Mutational analysis of a minibinder against a cyclic nucleotide-binding domain-containing protein

The target is a cyclic nucleotide-binding domain-containing protein from Bacteria candidate phyla.

Target sequence: MSRPIGEVPTRTFNPGDVIFKEGDDAKSEAFLVHQGKVEIRKNLGGEEKLLRELSQGMLLGEFALFRNIPRSATAIAADAVTLMVIPANRLDAMVRTNPALAMAIIKDLVSRMLAAEDRAREAEERARKAEGGGAAKGSA

Starting binder sequence: MDKKELSEFAAEVLNEIKKVINYFLDRIIEAAILDGSEEPPLLEDVEEARRMIAEKIKKRLDKYGKDFPEFKEMFEKEFKEVFQ

Predicted complex (target, then binder):
Amino acid sequence: MSRPIGEVPTRTFNPGDVIFKEGDDAKSEAFLVHQGKVEIRKNLGGEEKLLRELSQGMLLGEFALFRNIPRSATAIAADAVTLMVIPANRLDAMVRTNPALAMAIIKDLVSRMLAAEDRAREAEERARKAEGGGAAKGSA
Amino acid sequence: MDKKELSEFAAEVLNEIKKVINYFLDRIIEAAILDGSEEPPLLEDVEEARRMIAEKIKKRLDKYGKDFPEFKEMFEKEFKEVFQ
């Protein structure tokens, strides 16, 4: 017998279940992983590659919070997964009644931005080392 | 800080973060979508987004945290990297 978790809608998945496929209509819904691990996979150059593994507190399908575009990757439950459903048009109301949810979303978005910054910085460092120390000319 | 003030702070911060991300989203998404890969964004764009987000967060922290210095200190510690 299952019960809703708090006042937020949830969805559950068994190991191996496809949560959504690349190209699916996002229906303006994002999710927050409440329990379990989710694999994000994308077909790149004819090969399906694992892009990320998501765990508790991380966002899934986060582009739907900003724009309703087709899913850019496939999400698969790696084990038993519970997701909190976040409709984009309900986000403001949900966070005003649940500050812990809001803080979790803020932490996740900030963490993703900082990770993107780290990747960008690493890419610039590799380019700099490949140039044999041609410092500063590639930045501007 | 009581529950209502915390909820309003968090909602306002989240809305401001969404606006900053949405401002840069076309450039970041366009690069990733057009190439069909998870190529890193330009460092300048991400650094500007981080600075804008830090500014928006600081403004809200000053608004809601002026009478609650322990909350302000805790939040700044939690999100230290944003403010650097």
């Amino acid at each position: 017998m299952s019960r809703p978790i708090g006042e937020v809608p949830t969805r559950t998945f068994n190991p191996g279940d496809v949560i959504f496929k690349e190209g699916d209509d996002a229906k303006s819904e994002a999710f927050l992983v409440h329990q379990g691990k989710v694999e994000i996979r994308k077909n790149l150059g004819g090969e399906e590659k694992l892009l990320r593994e998501l765990s508790q507190g991380m966002l899934l399908g986060e582009f739907a919070l900003f724009r309703n575009i087709p899913r850019s990757a496939t999400a698969i439950a790696a084990d038993a997964v519970t997701l909190m459903v976040i409709p984009a048009n309900r986000l403001d109301a949900m966070v005003r009644t649940n500050p812990a949810l809001a803080m979790a979303i803020i932490k996740d978005l900030v963490s993703r931005m900082l990770a993107a910054e780290d990747r960008a910085r690493e890419a610039e460092e590799r380019a700099r080392k490949a140039e044999g120390g041609g410092a500063a000319k590639g930045s501007a | 800080m009581d529950k209502k003030e915390l909820s309003e702070f968090a909602a306002e911060v989240l809305n401001e973060i969404k606006k900053v991300i949405n401002y840069f989203l076309d450039r970041i998404i366009e690069a990733a979508i057009l190439d069909g890969s998870e190529e890193p964004p330009l460092l300048e764009d991400v650094e500007e987004a981080r600075r804008m987000i830090a500014e928006k967060i600081k403004k809200r922290l000053d608004k809601y945290g002026k009478d609650f210095p322990e909350f302000k200190e805790m939040f700044e510690k939690e999100f230290k990297e944003v403010f650097q």

All structures and binding outcomes described here come from computational predictions, not measurements.

If the starting binder undergoes E8G/V13Q, its complex with the target is predicted to form far less readily. Both positions lie in binder helix 1, where V13 rests against target I106 and E8 only grazes target R96. The mutant cannot be placed reliably on the target, so its contacts are unknown. Glutamine brings a polar amide to a hydrophobic contact, and glycine tends to destabilize helices, so either mutation could be responsible. The starting design remains the current lead.

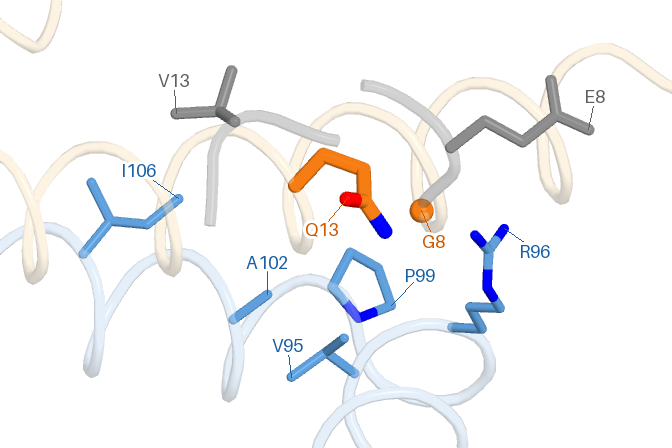
E8G/V13Q laid onto the earlier design's pose near target R96, P99 and I106, with old side chains in gray, new ones in orange and target residues in blue. Throughout, dashed lines are the polar contacts of just the one model drawn; the text follows the consensus of the predictions, so the two can differ.

Predicted binding by the I33Q/V46R mutant trails that of the current lead by a wide margin. In the lead, V46 of helix 3 sits against target M113 and E117, while I33 of helix 2 has no consistent partner on the target. No dependable binding mode emerges for the mutant. Arginine could in principle pair with target E117, but it may be too long for the space valine occupies. Its effect cannot be separated from that of I33Q, and neither is kept.

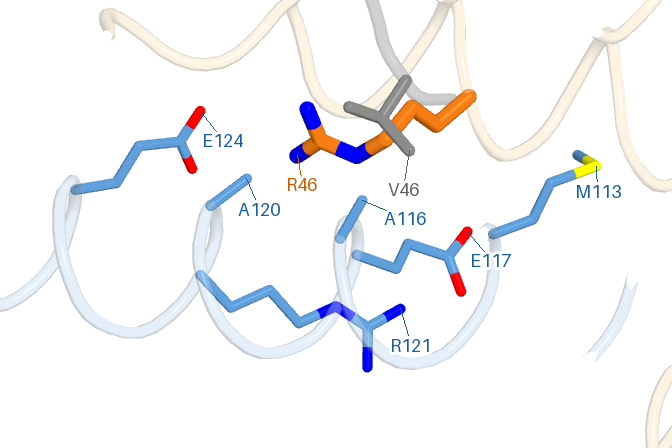
V46R with target M113, A116, E117 and A120.

It would seem that S7Q/I17L leaves predicted affinity about where it was. In binder helix 1, Q7 lies against target R96 and hydrogen-bonds to its backbone, as serine does. L17 retains isoleucine's contact with target I106 but not with L109, and binder A11 loses touch with target R96. Each mutation preserves the polar or hydrophobic character of its position, which may explain why the pair is tolerated. The current lead is unchanged.

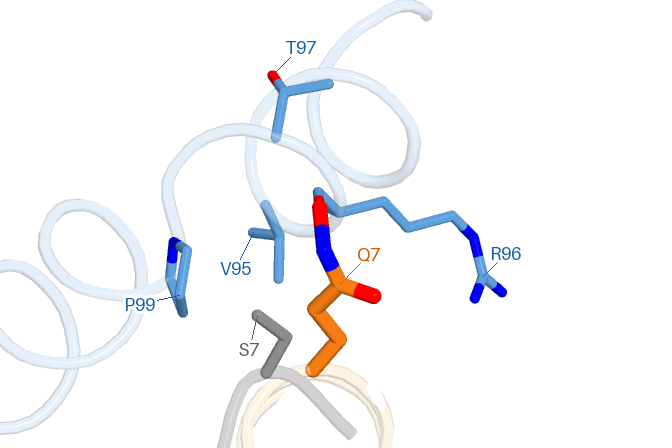
S7Q with target V95, R96, T97 and P99.

For the L43F mutant, the computed strength of binding shrinks. L43, in binder helix 3, fits against target A120, R121 and E124, where a methyl group and the aliphatic stems of charged side chains can offer a nonpolar surface. The placement of the mutant is uncertain. Phenylalanine is also hydrophobic, so the likelier difficulty is the size or shape of its rigid ring. Leucine is retained.

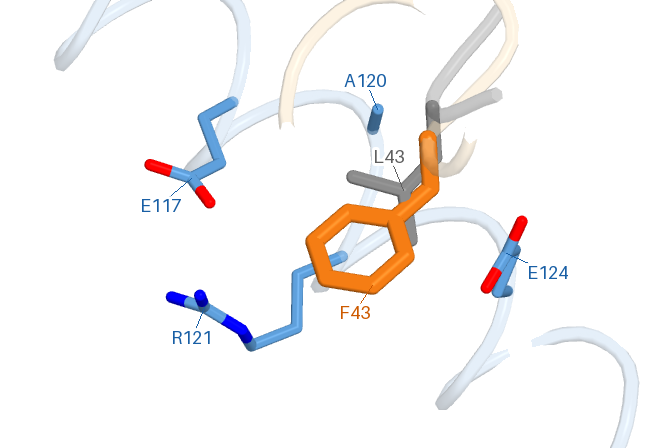
L43F with target E117, A120, R121 and E124.

If the binder undergoes L6Y, the complex is expected to form about as readily as before. Leucine and tyrosine both contact target P99 from this site in helix 1. Elsewhere, binder F71 replaces F79 against target M103, and binder V82 parts from target V110. The site appears to have room for an aromatic ring without profiting from it, and the mutation is not carried forward.

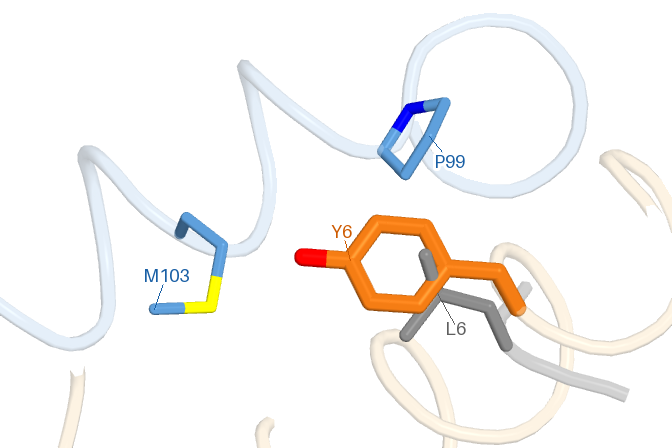
L6Y with target P99 and M103.

Modelled binding by L25M/R50E falls behind that of the current lead. In the lead, L25 of helix 1 nestles against target F63, F66 and R67, and R50 of helix 3 lies along target M113 and E117, forming a salt bridge with the latter. The mutant has no well-defined position on the target. Charge reversal would set one carboxylate beside another, a plausible source of repulsion, although the more flexible methionine may also contribute. Both mutations are dropped.

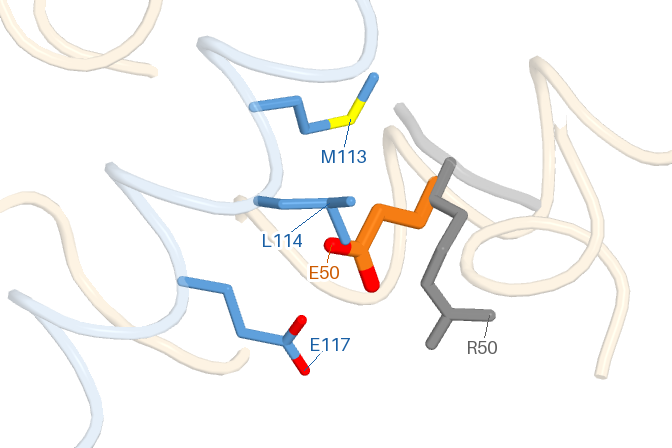
R50E with target M113, L114 and E117.

L43E appears to leave predicted affinity much lower. The leucine that meets target A120, R121 and E124 gives way to a carboxylate, and the complex can no longer be modelled with confidence. Any attraction to target R121 is probably outweighed by lost nonpolar contact and the nearby negative charge of target E124. Together with L43F, this suggests a preference for a medium-sized aliphatic side chain, and L43 stays.

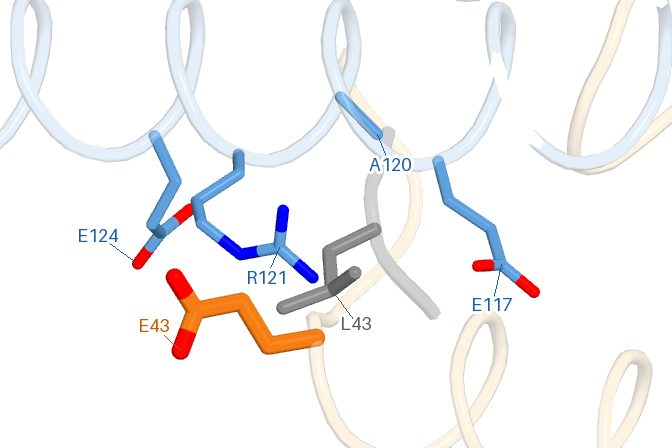
L43E with target E117, A120, R121 and E124.

For the N22K/R50H mutant, the predicted strength of binding grows. In binder helix 3, H50 stays against target E117, exchanging arginine's salt bridge for a hydrogen bond and giving up the contact with target M113. In helix 1, N22 only skims target F66 and R67, and K22 skims F66 alone. The backbone of binder A31 gains a hydrogen bond to target R119 and binder P40 reaches target A120, while binder K18 and E81 lose target L91 and L114, respectively. A salt bridge from position 50 thus seems dispensable, although the gain cannot be assigned to either mutation alone. This mutant becomes the current lead.

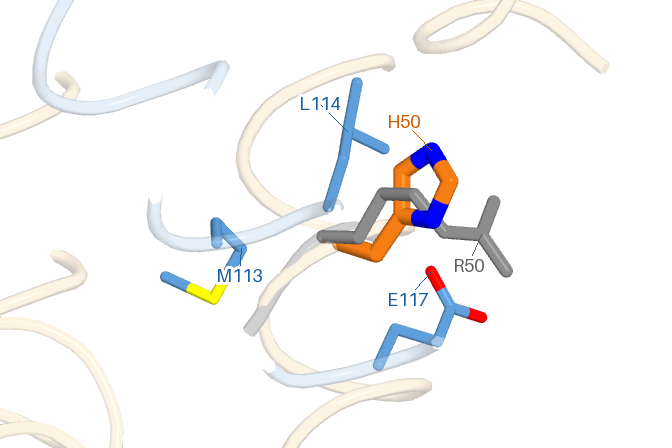
R50H with target M113, L114 and E117.

If this lead acquires E38L/I53T, the complex is predicted to form much less readily. Binder E38, in a loop, touches L44 on a target strand, and I53 of helix 3 contacts target M113. The mutant yields no trustworthy arrangement of the two chains. Leucine might seem a good partner for target L44, but it removes a charge from the loop, while threonine is smaller and more polar than isoleucine and less suited to a helix. Either could be costly, and neither is adopted.

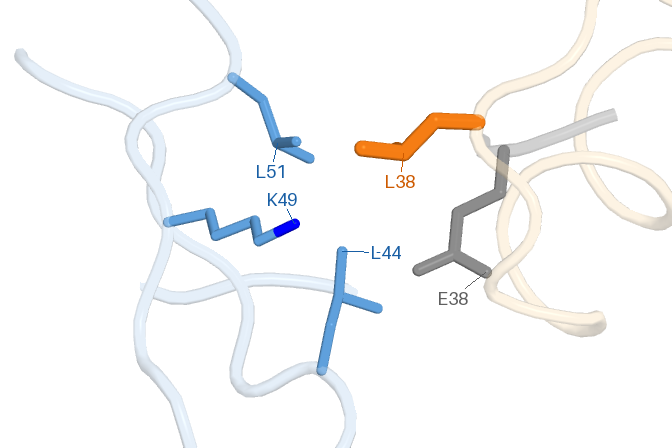
E38L with target L44, K49 and L51.

Computed binding by the single mutant I17L trails that of the current lead. As in S7Q/I17L, leucine in helix 1 keeps target I106 and loses L109. A backbone hydrogen bond between binder D35 and target S72 also disappears, as does the contact of binder P40 with target A120. Isoleucine's branching seems to fit better here, and it is retained. The earlier neutral result may reflect either compensation by S7Q or the different background.

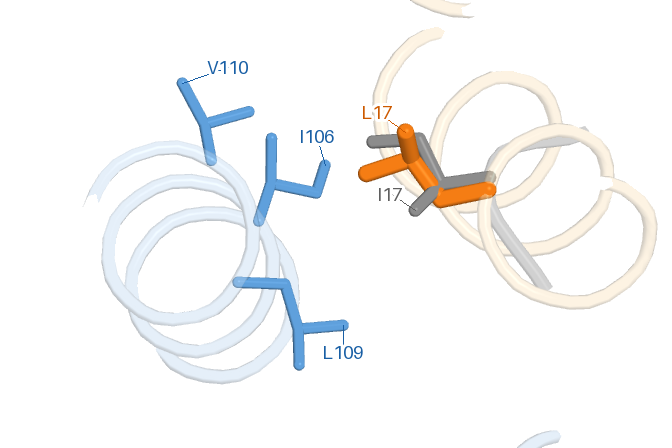
I17L with target I106, L109 and V110.

It would seem that E47D/F79V leaves modelled affinity far lower. In the lead, F79, in the loop after helix 4, spreads over target I106, K107 and V110, while E47 of helix 3 touches target E117 despite their like charges. The mutant's contacts cannot be established. Valine probably cannot cover the surface that the aromatic ring does, and aspartate keeps the negative charge while favoring a helix less. The two effects are not separated, and the pair is discarded.

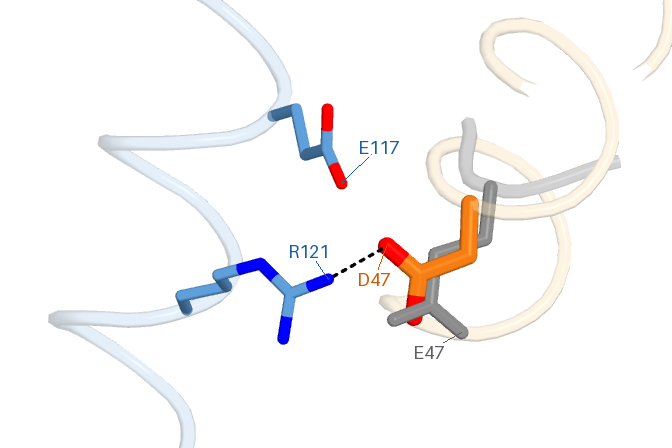
E47D with target E117 and R121.

For the D35S mutant, the expected strength of binding shrinks sharply. From the loop after helix 2, binder D35 forms salt bridges with target R52 and R112, touches target I40 and shares a backbone hydrogen bond with target S72. With serine, the binder finds no reliable seat. A short, neutral hydroxyl cannot replace a carboxylate between arginines, which suggests that this charge anchors the loop. D35 is kept.

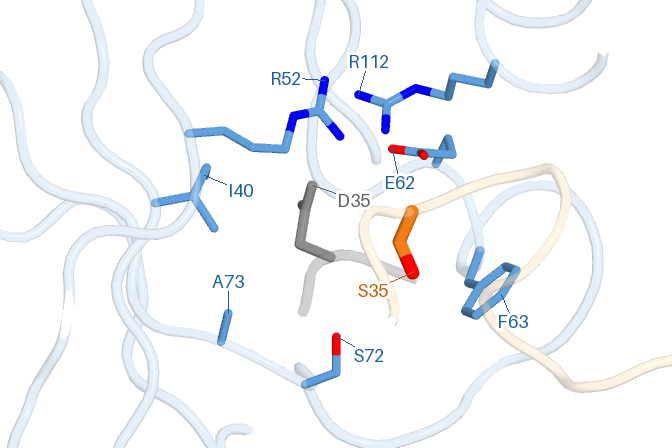
D35S with target I40, R52, S72 and R112.

If the binder undergoes A32G, the complex is predicted to form far less readily. A32, in helix 2, makes only glancing contact with target R112, A116 and R119, yet the mutant cannot be positioned with any certainty. Such light contacts do not explain so large a loss. Glycine may instead loosen the helix that leads into the D35 loop. The current lead stands.

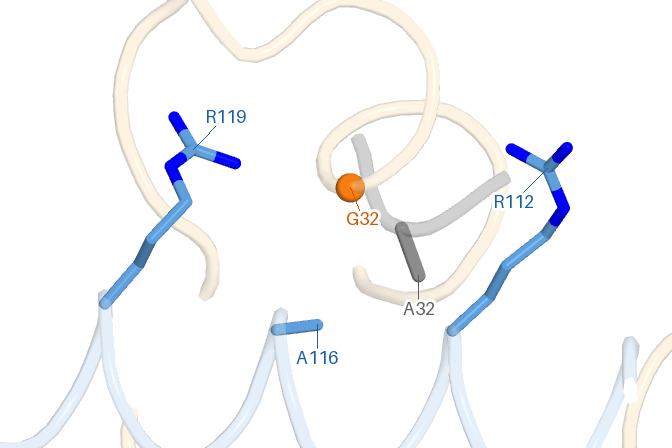
A32G with target R112, A116 and R119.

Predicted binding by the K18I mutant far surpasses that of the current lead. Lysine at this helix 1 position contacts only target F66, whereas isoleucine settles among target V95, A102, I105 and I106. Burying a branched aliphatic side chain in this hydrophobic patch, which would suit a charged amine poorly, is the likely source of the gain. The helix also seems to shift: binder A11 reaches target P99 and binder E12 forms a salt bridge with target R96, while binder S7 and V13 release target R96 and I106, respectively. K18I joins N22K/R50H in the current lead.

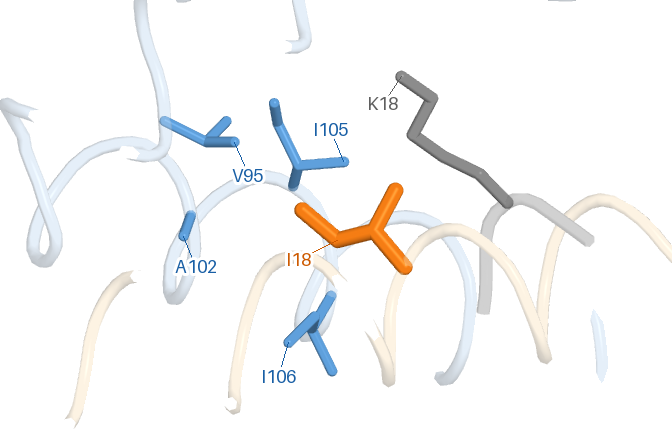
K18I with target V95, A102, I105 and I106, the old binder laid onto the new pose.

V82L appears to leave computed affinity higher. Valine and leucine both contact target V110 from the binder's C-terminal loop. Elsewhere, binder L34 gains target I69, and a contact between binder E81 and target L114, present again in the K18I lead, is lost. The longer side chain may sit more snugly against the target helix, but with the same partner before and after, the contacts give no clear explanation. V82L is carried forward into the current lead.

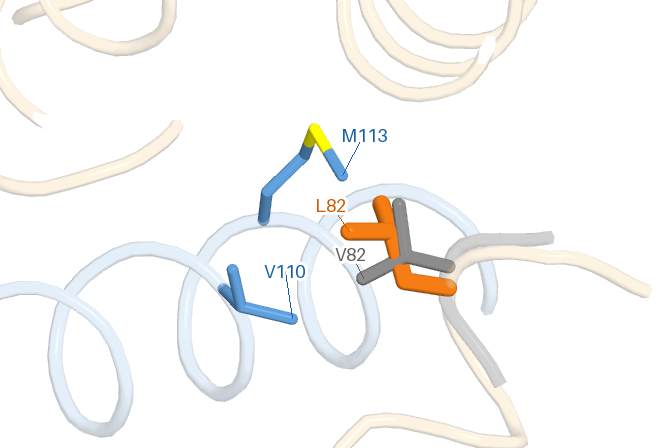
V82L with target V110 and M113.

For the S37E mutant, the predicted strength of binding shrinks greatly. Neither serine nor glutamate at this loop position makes a lasting contact with the target. Its neighbors are affected, however: binder L34 loses target I69, and binder D35 loses both target I40 and the salt bridge to target R52. The larger, charged side chain may alter the loop's conformation and so disturb its anchor indirectly. Serine is retained.

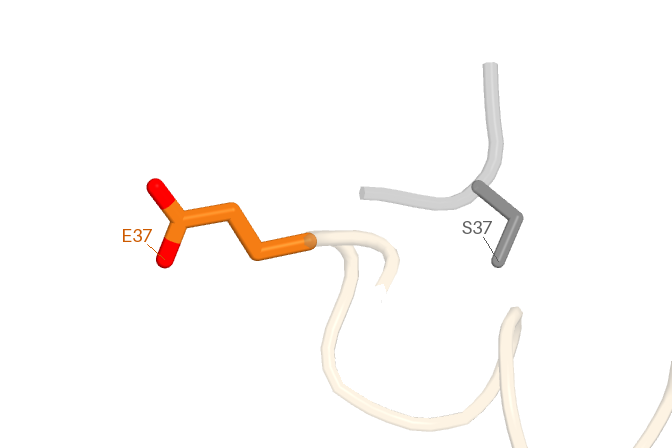
S37E with the old binder laid onto the new pose and no target residue near enough to be drawn.

If A32G is introduced into the lead that now carries K18I and V82L, the complex is expected to form less readily. Alanine brushes target R112, A116 and R119, whereas glycine has no regular partner. Binder L25 gains target L109, but binder A31 and I33 lose their backbone hydrogen bonds to target R119 and R112, and I33 also leaves target F63. The penalty is milder than before, but both results fit the idea that alanine holds helix 2 in shape for its neighbors. The mutation is not kept.

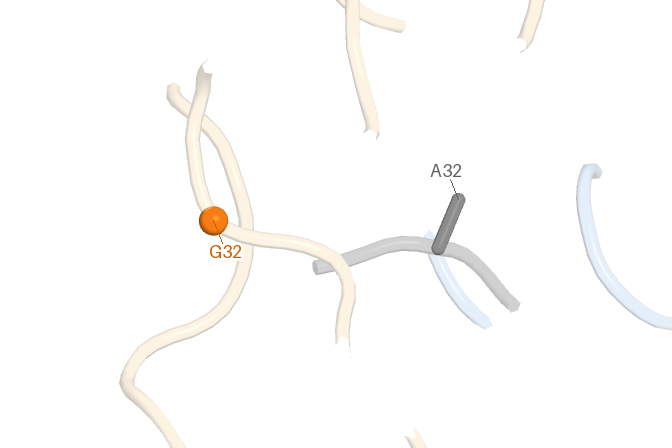
A32G with the old binder laid onto the new pose and no target residue within drawing distance.

The best design overall is K18I/N22K/R50H/V82L, which has a confidently modelled interface and is predicted to bind far more strongly than the starting design.

Final binder sequence: MDKKELSEFAAEVLNEIIKVIKYFLDRIIEAAILDGSEEPPLLEDVEEAHRMIAEKIKKRLDKYGKDFPEFKEMFEKEFKELFQ

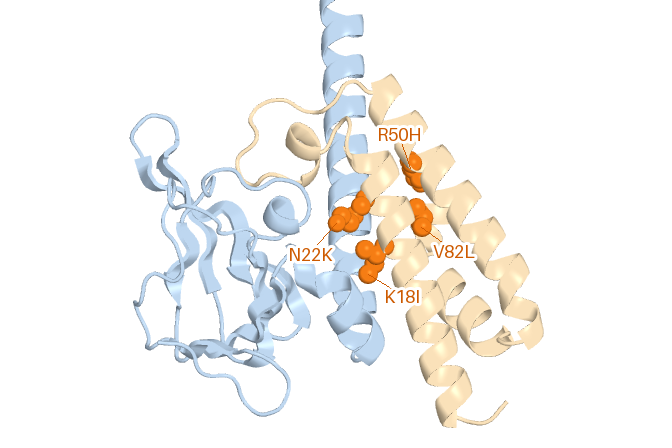
The whole final complex, with the target in pale blue, the binder in pale orange and the side chains of K18I/N22K/R50H/V82L as orange spheres.

The predictions favor a binder that covers the target's hydrophobic helical surface, from V95 through A102, I105 and I106 to L109 and V110, with nonpolar side chains. Isoleucine at binder position 18 gives the clearest gain, and isoleucine at 17 and leucine at 82 are each preferred to the alternative tested. Binder L14, I21 and F79 share this surface, although their individual contributions are not isolated. Against target A120, R121 and E124, binder position 43 does better with leucine than with an aromatic or acidic residue.

Among polar contacts, the predictions favor aspartate at binder position 35, paired with target R52 and R112, and apparently supported by alanine at 32 and serine at 37. Histidine at binder position 50, hydrogen-bonded to target E117, is favored in combination with lysine at 22. The predictions argue against glycine at 32, glutamate at 37 and removal of the charge at 35. More tentatively, because the evidence comes from double mutants, they also disfavor polar or charged replacements for binder V13, V46 and I53, an acid at 50 and a smaller side chain at 79.